# Editing a minibinder against a DUF3800 domain-containing protein

The target is a DUF3800 domain-containing protein.

Target sequence: MTNCVYIFLDEGGNFDFSSKGTPYFVLTSVTMKRPFSTYTQIDEYKHDCLEYGLNTEYFHCAEDNAHVRKKVFGILGNALNHIKIDSLVVEKRKTEPALHDEKQFYPKMLGYLLRHVMERENGTHIDEIIVITDTIPIKRKRESVEKAIKHILKEMLPEDCRFKILHHASKSHYGLQIADYCNWAIFRKWQTGDTEYYDRIKPALSSEFDIFRTGTRYYY

Starting binder sequence: SILEMIAKQYRYLMELIELFFEFTVKIISKPENGEDASQAIDDHKQNGREIVEAYERLVELIKEAK

Predicted starting complex, target first:
Amino acid sequence: MTNCVYIFLDEGGNFDFSSKGTPYFVLTSVTMKRPFSTYTQIDEYKHDCLEYGLNTEYFHCAEDNAHVRKKVFGILGNALNHIKIDSLVVEKRKTEPALHDEKQFYPKMLGYLLRHVMERENGTHIDEIIVITDTIPIKRKRESVEKAIKHILKEMLPEDCRFKILHHASKSHYGLQIADYCNWAIFRKWQTGDTEYYDRIKPALSSEFDIFRTGTRYYY
Amino acid sequence: SILEMIAKQYRYLMELIELFFEFTVKIISKPENGEDASQAIDDHKQNGREIVEAYERLVELIKEAK
């Protein structure tokens, strides 16, 4: 009886810490265990999309049309009891200037999110954790992200829990595409106040926290 | 069968048209509620392009049935 947990990560927003950048940065984890109950329905709908004449290689919420978004969120809405969503929300203008560098910012925010996810899983016996993110082509950034994830997992997991950190293309995992959709829905709520798709995933949202909520200083 | 493909494409087109109406309602209602409609306007334009492409594919499927 092996308890293996999968964590799929995605982010929304840019690393432009100025009035020209996105007001928020959102980092989301989707935690799932096998069997991945949504994969069959998502795969069937992907093939429907091809038959409609769309060139769907993989689901990417920001680029998908409204019909695709509505259908994919519908599939997720029917399977919410099989996923857990955790989200870290950053109001970028409240972020201290020392963190206005992507190499410092992203690993630190990822560490905060993962610490919270691991605290939620505390008291549950887990044999293995597999963390999957999208590819990171810049080696120095990839090593920094991997170091941050390893630090949190080594600190919080018992010695008999194995873990892996994988950087795979979004098209190779429906789990990364699910994380992309969940993150997009949360990001859209914070950016524009549009809760239409956020409400579809809200029952699976285990945490959503604005890390600088109590801060009053704007650095730009 | 080609008839099944035509029926499926027609259903997809009808669903896109339904979404087009939904975006029209959002464009009108968001400003009345003091909300920004710019995303709904962009979605409406993209949906219109998808309707045209879906219709053109339907026409091509009908031609193939001849």

Every structure and binding effect described here is a computational prediction, not a measurement.

## Step 1: Trp in place of Asp43

Is tryptophan in place of the binder's Asp43 likely to hurt the interaction?

Result: No, predicted binding stays about the same. On helix 2, aspartate's salt bridge to target Arg69 gives way to packing against target Trp184, Arg188 and Tyr197, while binder Gln39 loses contact with Arg188. Gains and losses may cancel. The starting design remains the parent, the best design so far.

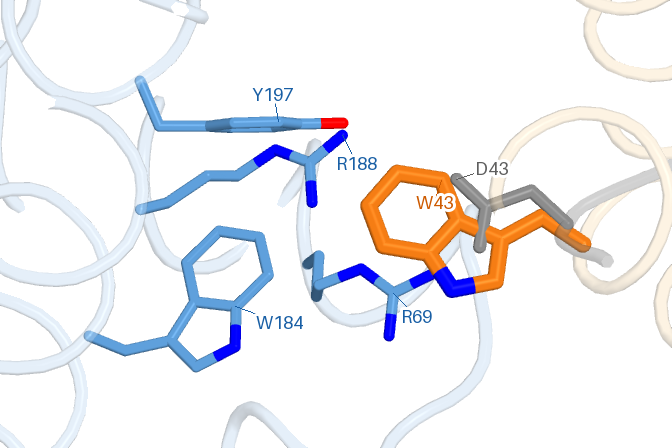
Tryptophan (orange) in place of Asp43 (gray), with target Arg69, Trp184, Arg188 and Tyr197 (blue). Each close-up shows one of several predicted models, with close polar atoms joined by dashes; the text goes by what most predictions agree on, which may be fewer bonds.

## Step 2: Phe in place of Leu19, Gly in place of Glu22, Val in place of Arg57

Can this triple variant out-bind the parent?

Result: No, it is predicted to fall far short. In the parent, Leu19 rests against target Ala66 and His67, Glu22 pairs with target Lys70, and Arg57 hydrogen-bonds to the backbone of target Glu51. The variant cannot be placed reliably on the target, and no single edit can be blamed.

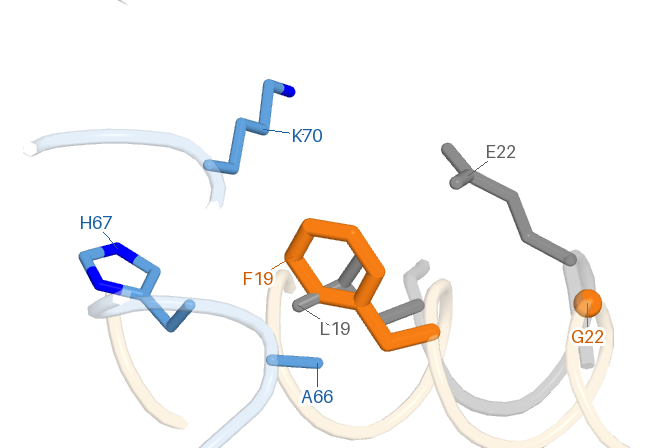
Phenylalanine in place of Leu19 and glycine in place of Glu22, with target Ala66, His67 and Lys70.

## Step 3: Phe in place of Glu22

Is binding enhanced by phenylalanine in place of Glu22?

Result: No, predicted binding is diminished. This helix 1 glutamate forms a salt bridge with target Lys70, which an uncharged ring cannot do. That loss is a plausible cause, though the variant's bound position is uncertain.

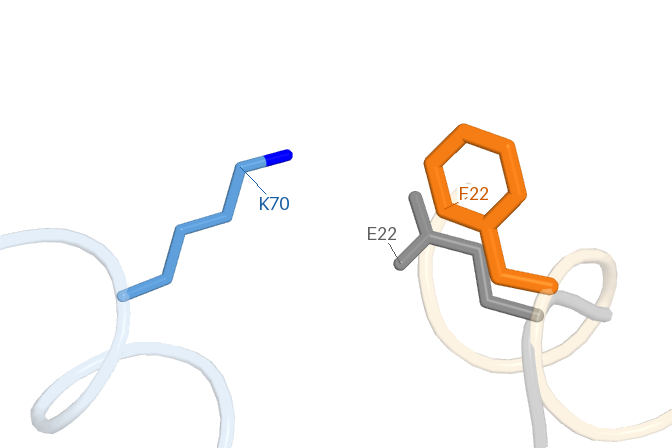
Phenylalanine in place of Glu22, with target Lys70.

## Step 4: Ile in place of Tyr12

Would isoleucine in place of Tyr12 hurt the interaction?

Result: Yes, it is expected to. From helix 1, tyrosine lies against target Tyr52 and His67 and hydrogen-bonds to target Asn65. No dependable complex emerges with isoleucine, which probably lacks the ring's reach and flat surface.

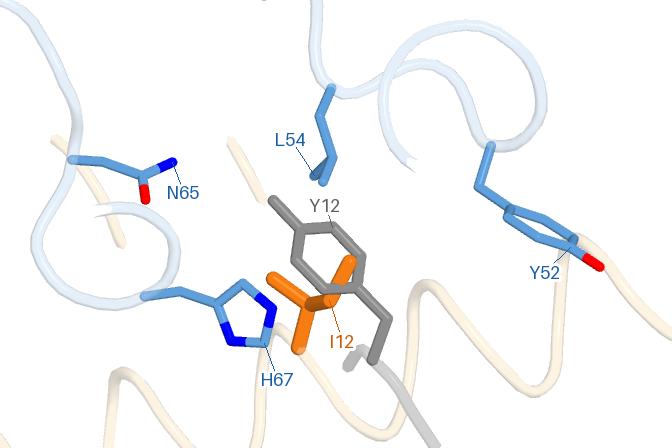
Isoleucine in place of Tyr12, with target Tyr52, Leu54, Asn65 and His67.

## Step 5: Asp in place of Gln39

Can the variant with aspartate in place of Gln39 out-bind the parent?

Result: Yes, the prediction says it can, and it becomes the parent. Glutamine on helix 2 simply leans on target Arg188. Aspartate adds a salt bridge to it and a hydrogen bond to target Thr192, apparently outweighing the nearby negative charge of target Asp194. Binder Glu50 also gains a hydrogen bond to target Asn65.

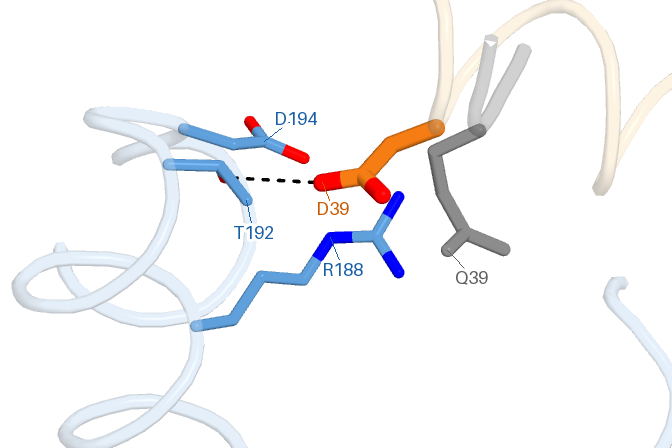
Aspartate in place of Gln39, with target Arg188, Thr192 and Asp194.

## Step 6: Arg in place of Lys8

Does arginine in place of Lys8 enhance binding?

Result: No, computed binding is diminished. This helix 1 lysine packs against target Asp48 and Tyr52 and forms salt bridges with target Asp48 and Glu51. Arginine keeps only the Glu51 bridge, suggesting that shape matters here as well as charge.

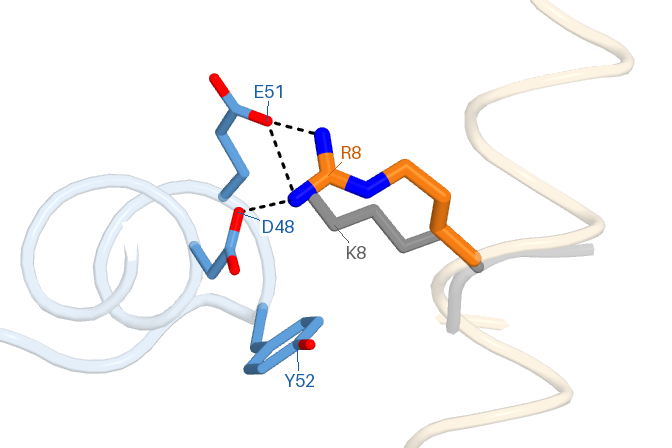
Arginine in place of Lys8, with target Asp48, Glu51 and Tyr52.

## Step 7: Ile in place of Phe23, Lys in place of Pro31, Thr in place of Asn47

Are these edits together likely to hurt the interaction?

Result: No, they are predicted to help, and all three carry forward. Phe23 packs against target Ala66, whereas Ile23 and Thr47 only graze it, and position 31 makes no lasting contact either way. Binder Glu15 gains a salt bridge to target Lys71, and binder Asp43 gains packing against Ala66 but loses a bridge to target Arg188. Binder Tyr12 loses its hydrogen bond to target Asn65, and binder Asp39 no longer sits near target Asp194. The benefit may be indirect and cannot be assigned to one edit.

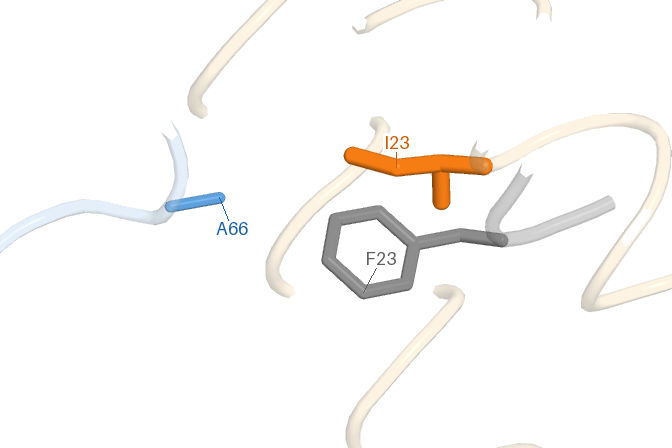
Isoleucine in place of Phe23, with target Ala66.

## Step 8: Val in place of Glu15

Can a design with valine in place of Glu15 out-bind the parent?

Result: No, it falls short in the prediction. Glutamate reaches from helix 1 to hydrogen-bond with target His67 and pair with target Lys71. Short, nonpolar valine does neither, and a new hydrogen bond from binder Tyr12 to His67 seems not to compensate.

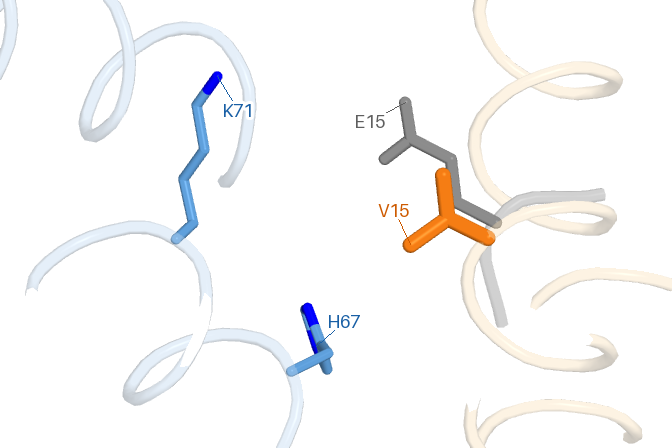
Valine in place of Glu15, with target His67 and Lys71.

## Step 9: Met in place of Lys8, Ala in place of Asp39, Lys in place of Arg57

Is binding enhanced by this combination?

Result: No, modelled binding is diminished. Met8 still packs but loses the salt bridges to target Asp48 and Glu51, and Ala39 loses the one to target Arg188. Lys57 keeps the hydrogen bond to the Glu51 backbone but gives up target Tyr52 and Gly53. Any of these losses could contribute.

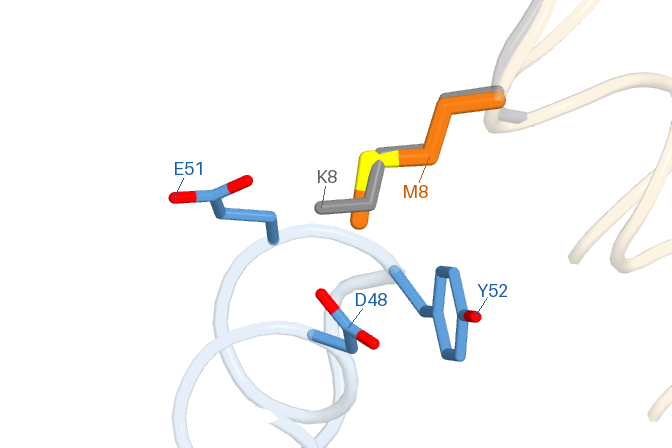
Methionine in place of Lys8, with target Asp48, Glu51 and Tyr52.

## Step 10: Leu in place of Glu50

Is leucine in place of Glu50 likely to hurt the interaction?

Result: No, it is expected to help, and this variant becomes the parent. Glutamate on helix 2 both packs against and hydrogen-bonds to target Asn65, while leucine keeps only the packing. The contacts do not explain the gain, though leucine may be easier to shield from water than a charged group.

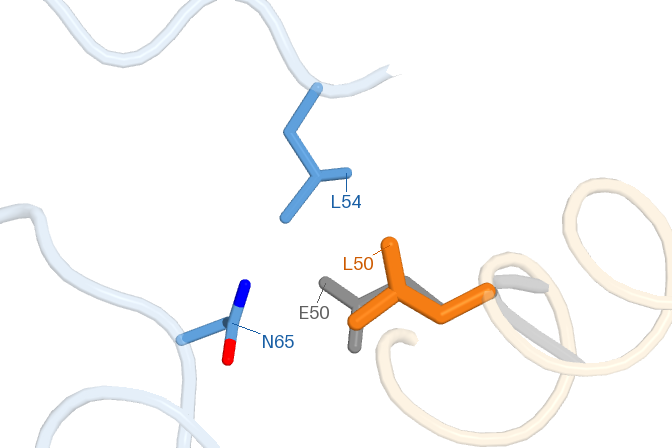
Leucine in place of Glu50, with target Leu54 and Asn65.

## Step 11: Leu in place of His44, Glu in place of Gln46, Lys in place of Arg49

Can this helix 2 variant out-bind the parent?

Result: No, its predicted binding falls short. Position 46 rests against target Asn65 before and after, and positions 44 and 49 have no consistent target partner in either design. The contacts leave the decline unexplained.

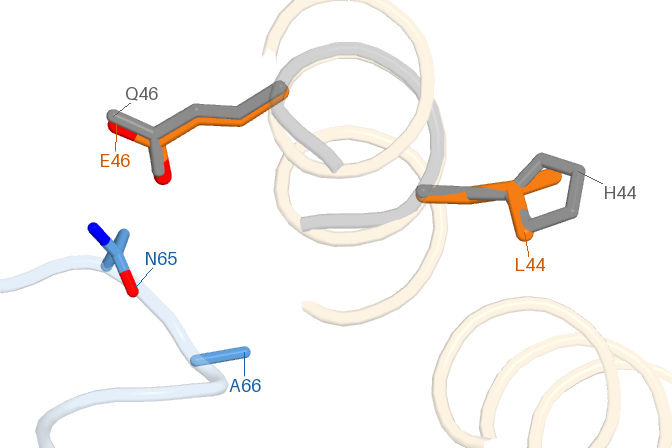
Glutamate in place of Gln46 and leucine in place of His44, with target Asn65 and Ala66.

## Step 12: Ala in place of Leu16

Is binding enhanced by alanine in place of Leu16?

Result: No, it is predicted to weaken. Leucine on helix 1 sits against target His67, which alanine's methyl group scarcely reaches. The lost packing is the likely cost.

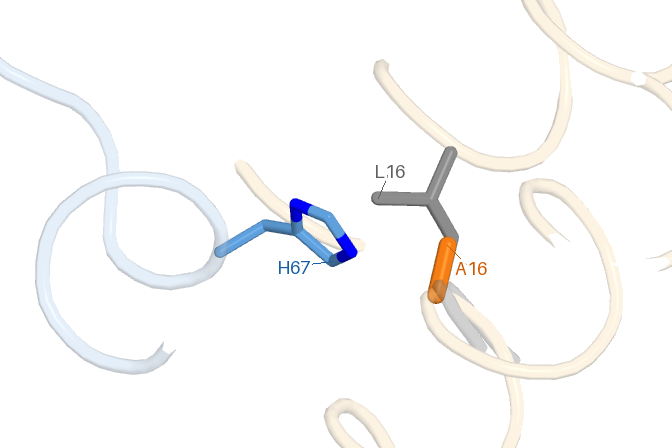
Alanine in place of Leu16, with target His67.

## Step 13: Ala in place of Asp43

Would alanine in place of Asp43 hurt the interaction?

Result: Yes, according to the prediction. Aspartate packs against target Ala66 and forms a salt bridge with target Arg69, while alanine only brushes Ala66. Tryptophan also gives up that bridge, in an earlier parent, but alanine offers no new packing, which may explain the difference.

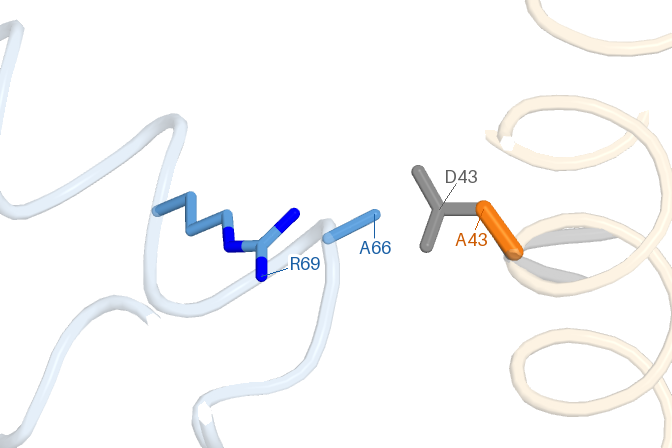
Alanine in place of Asp43, with target Ala66 and Arg69.

## Step 14: Leu in place of Ile23, Glu in place of Lys45, Arg in place of Leu50

Can a design with these edits out-bind the parent?

Result: No, it is computed to fall short. Position 50 shifts its packing from target Asn65 to Leu54, position 23 loses its faint touch on target Ala66, and position 45 still has no stable contact. Binder Gln9 also loses its hydrogen bond to the backbone of target Tyr52. The edits' effects cannot be separated.

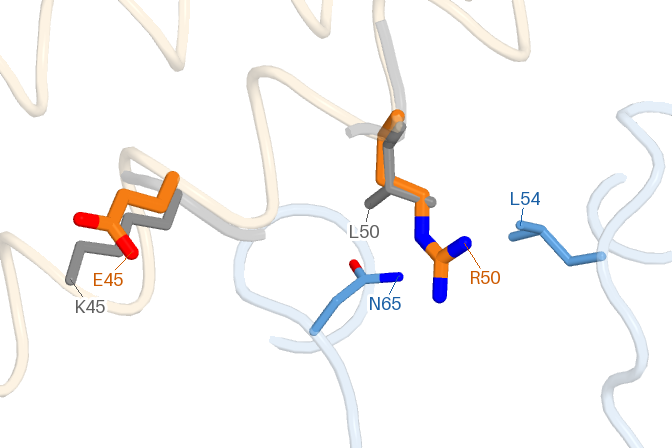
Arginine in place of Leu50 and glutamate in place of Lys45, with target Leu54 and Asn65.

## Step 15: Phe in place of Leu16

Does phenylalanine in place of Leu16 enhance binding?

Result: No, predicted binding is greatly diminished. The ring keeps leucine's contact with target His67 and adds target Leu54. Binder Gln9 and Tyr12 gain contacts too, but binder Lys8 loses its packing against target Asp48 and its bridge to target Glu51. The extra bulk may push helix 1 into a poorer fit.

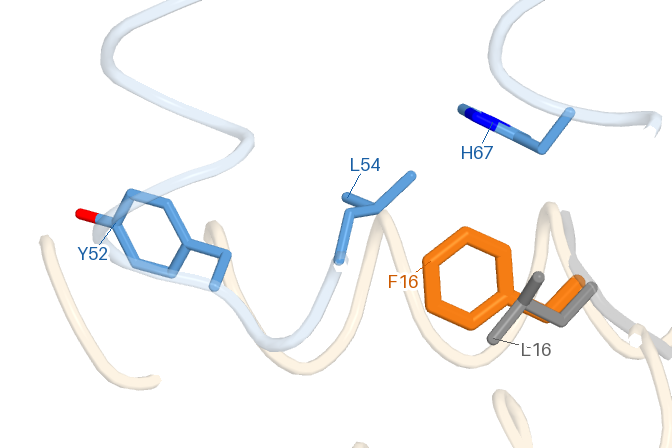
Phenylalanine in place of Leu16, with target Tyr52, Leu54 and His67.

## Step 16: Arg in place of Glu15

Is arginine in place of Glu15 likely to hurt the interaction?

Result: Yes, it is predicted to. The hydrogen bond to target His67 and the salt bridge to target Lys71 both disappear, leaving a glancing contact with the histidine. A positive side chain probably suits the lysine's neighborhood poorly.

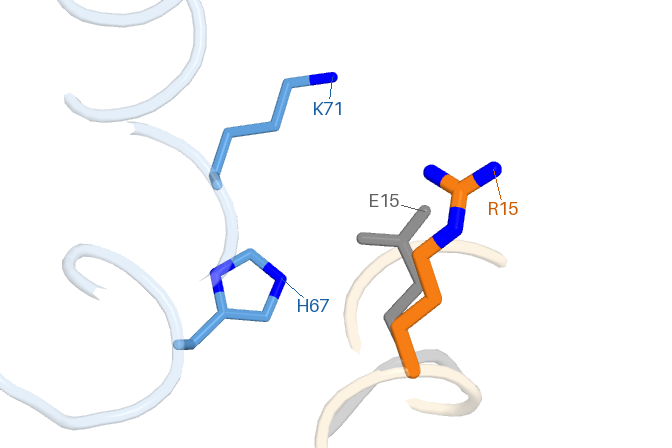
Arginine in place of Glu15, with target His67 and Lys71.

## Step 17: Val in place of Glu15

Now that the parent carries Leu50, can a variant with valine in place of Glu15 out-bind it?

Result: No, it falls far short in the prediction. Valine again forfeits the polar bonds to target His67 and Lys71, although binder Gln9 gains packing against target Tyr52. The contacts do not show why the drop is larger than in step 8.

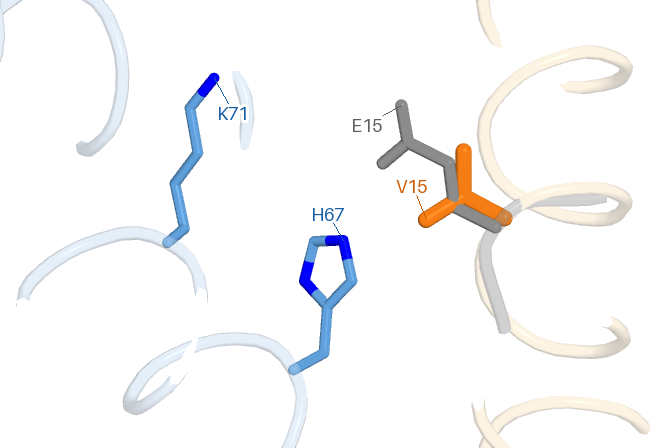
Valine in place of Glu15, with target His67 and Lys71.

## Step 18: Met in place of Gln9, Ile in place of Glu15 and Glu22

Is binding enhanced by these helix 1 edits?

Result: No, computed binding is sharply diminished. In the parent, Gln9 hydrogen-bonds to the backbone of target Tyr52, while Glu15 and Glu22 pair with target Lys71 and Lys70. The variant yields no trustworthy bound arrangement, plausibly because nonpolar side chains cannot make these bonds.

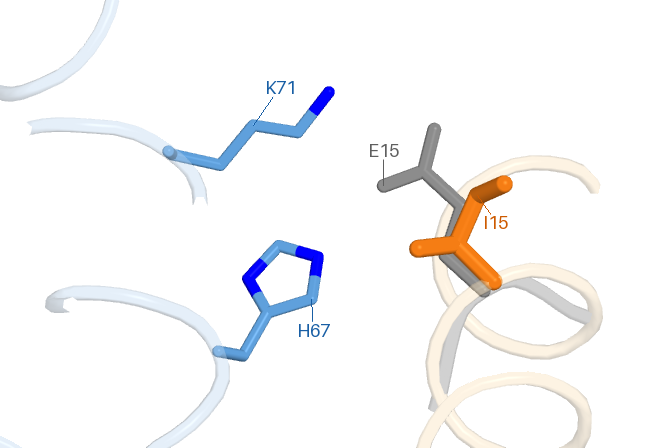
Isoleucine in place of Glu15, laid onto the parent's pose, with target His67 and Lys71.

## Which design comes out best?

The design from step 10 is predicted to bind far better than the start, with a confidently modelled interface. It carries isoleucine in place of Phe23, lysine in place of Pro31, aspartate in place of Gln39, threonine in place of Asn47 and leucine in place of Glu50.

Final sequence: SILEMIAKQYRYLMELIELFFEITVKIISKKENGEDASDAIDDHKQTGRLIVEAYERLVELIKEAK

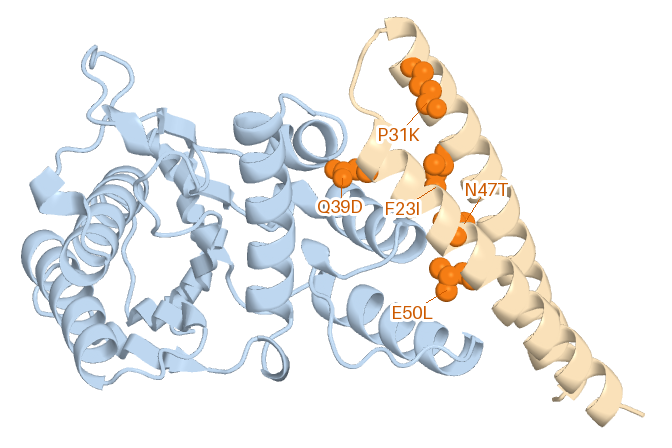
The final complex, with the target pale blue, the binder pale orange and the side chains that differ from the start as orange spheres.

## What does this target want from a binder?

The predictions favor complementary charges around a snugly packed center. On helix 1, that means lysine at 8 for target Asp48 and Glu51, and glutamates at 15 and 22 for target Lys71 and Lys70. On helix 2, aspartates at 39 and 43 meet target Arg188 and Arg69, though tryptophan at 43 does about as well in the starting design.

In the center, they favor tyrosine at 12 and leucine at 16 against target His67, and leucine at 50 against target Asn65. Binder Gln9, Leu19, Lys26, Gln46 and Arg57 also line the interface, but no step tests them alone.

They argue against removing or reversing the paired charges with nothing in return, using arginine at 8, trading the ring at 12 for isoleucine, and making position 16 much smaller or bulkier.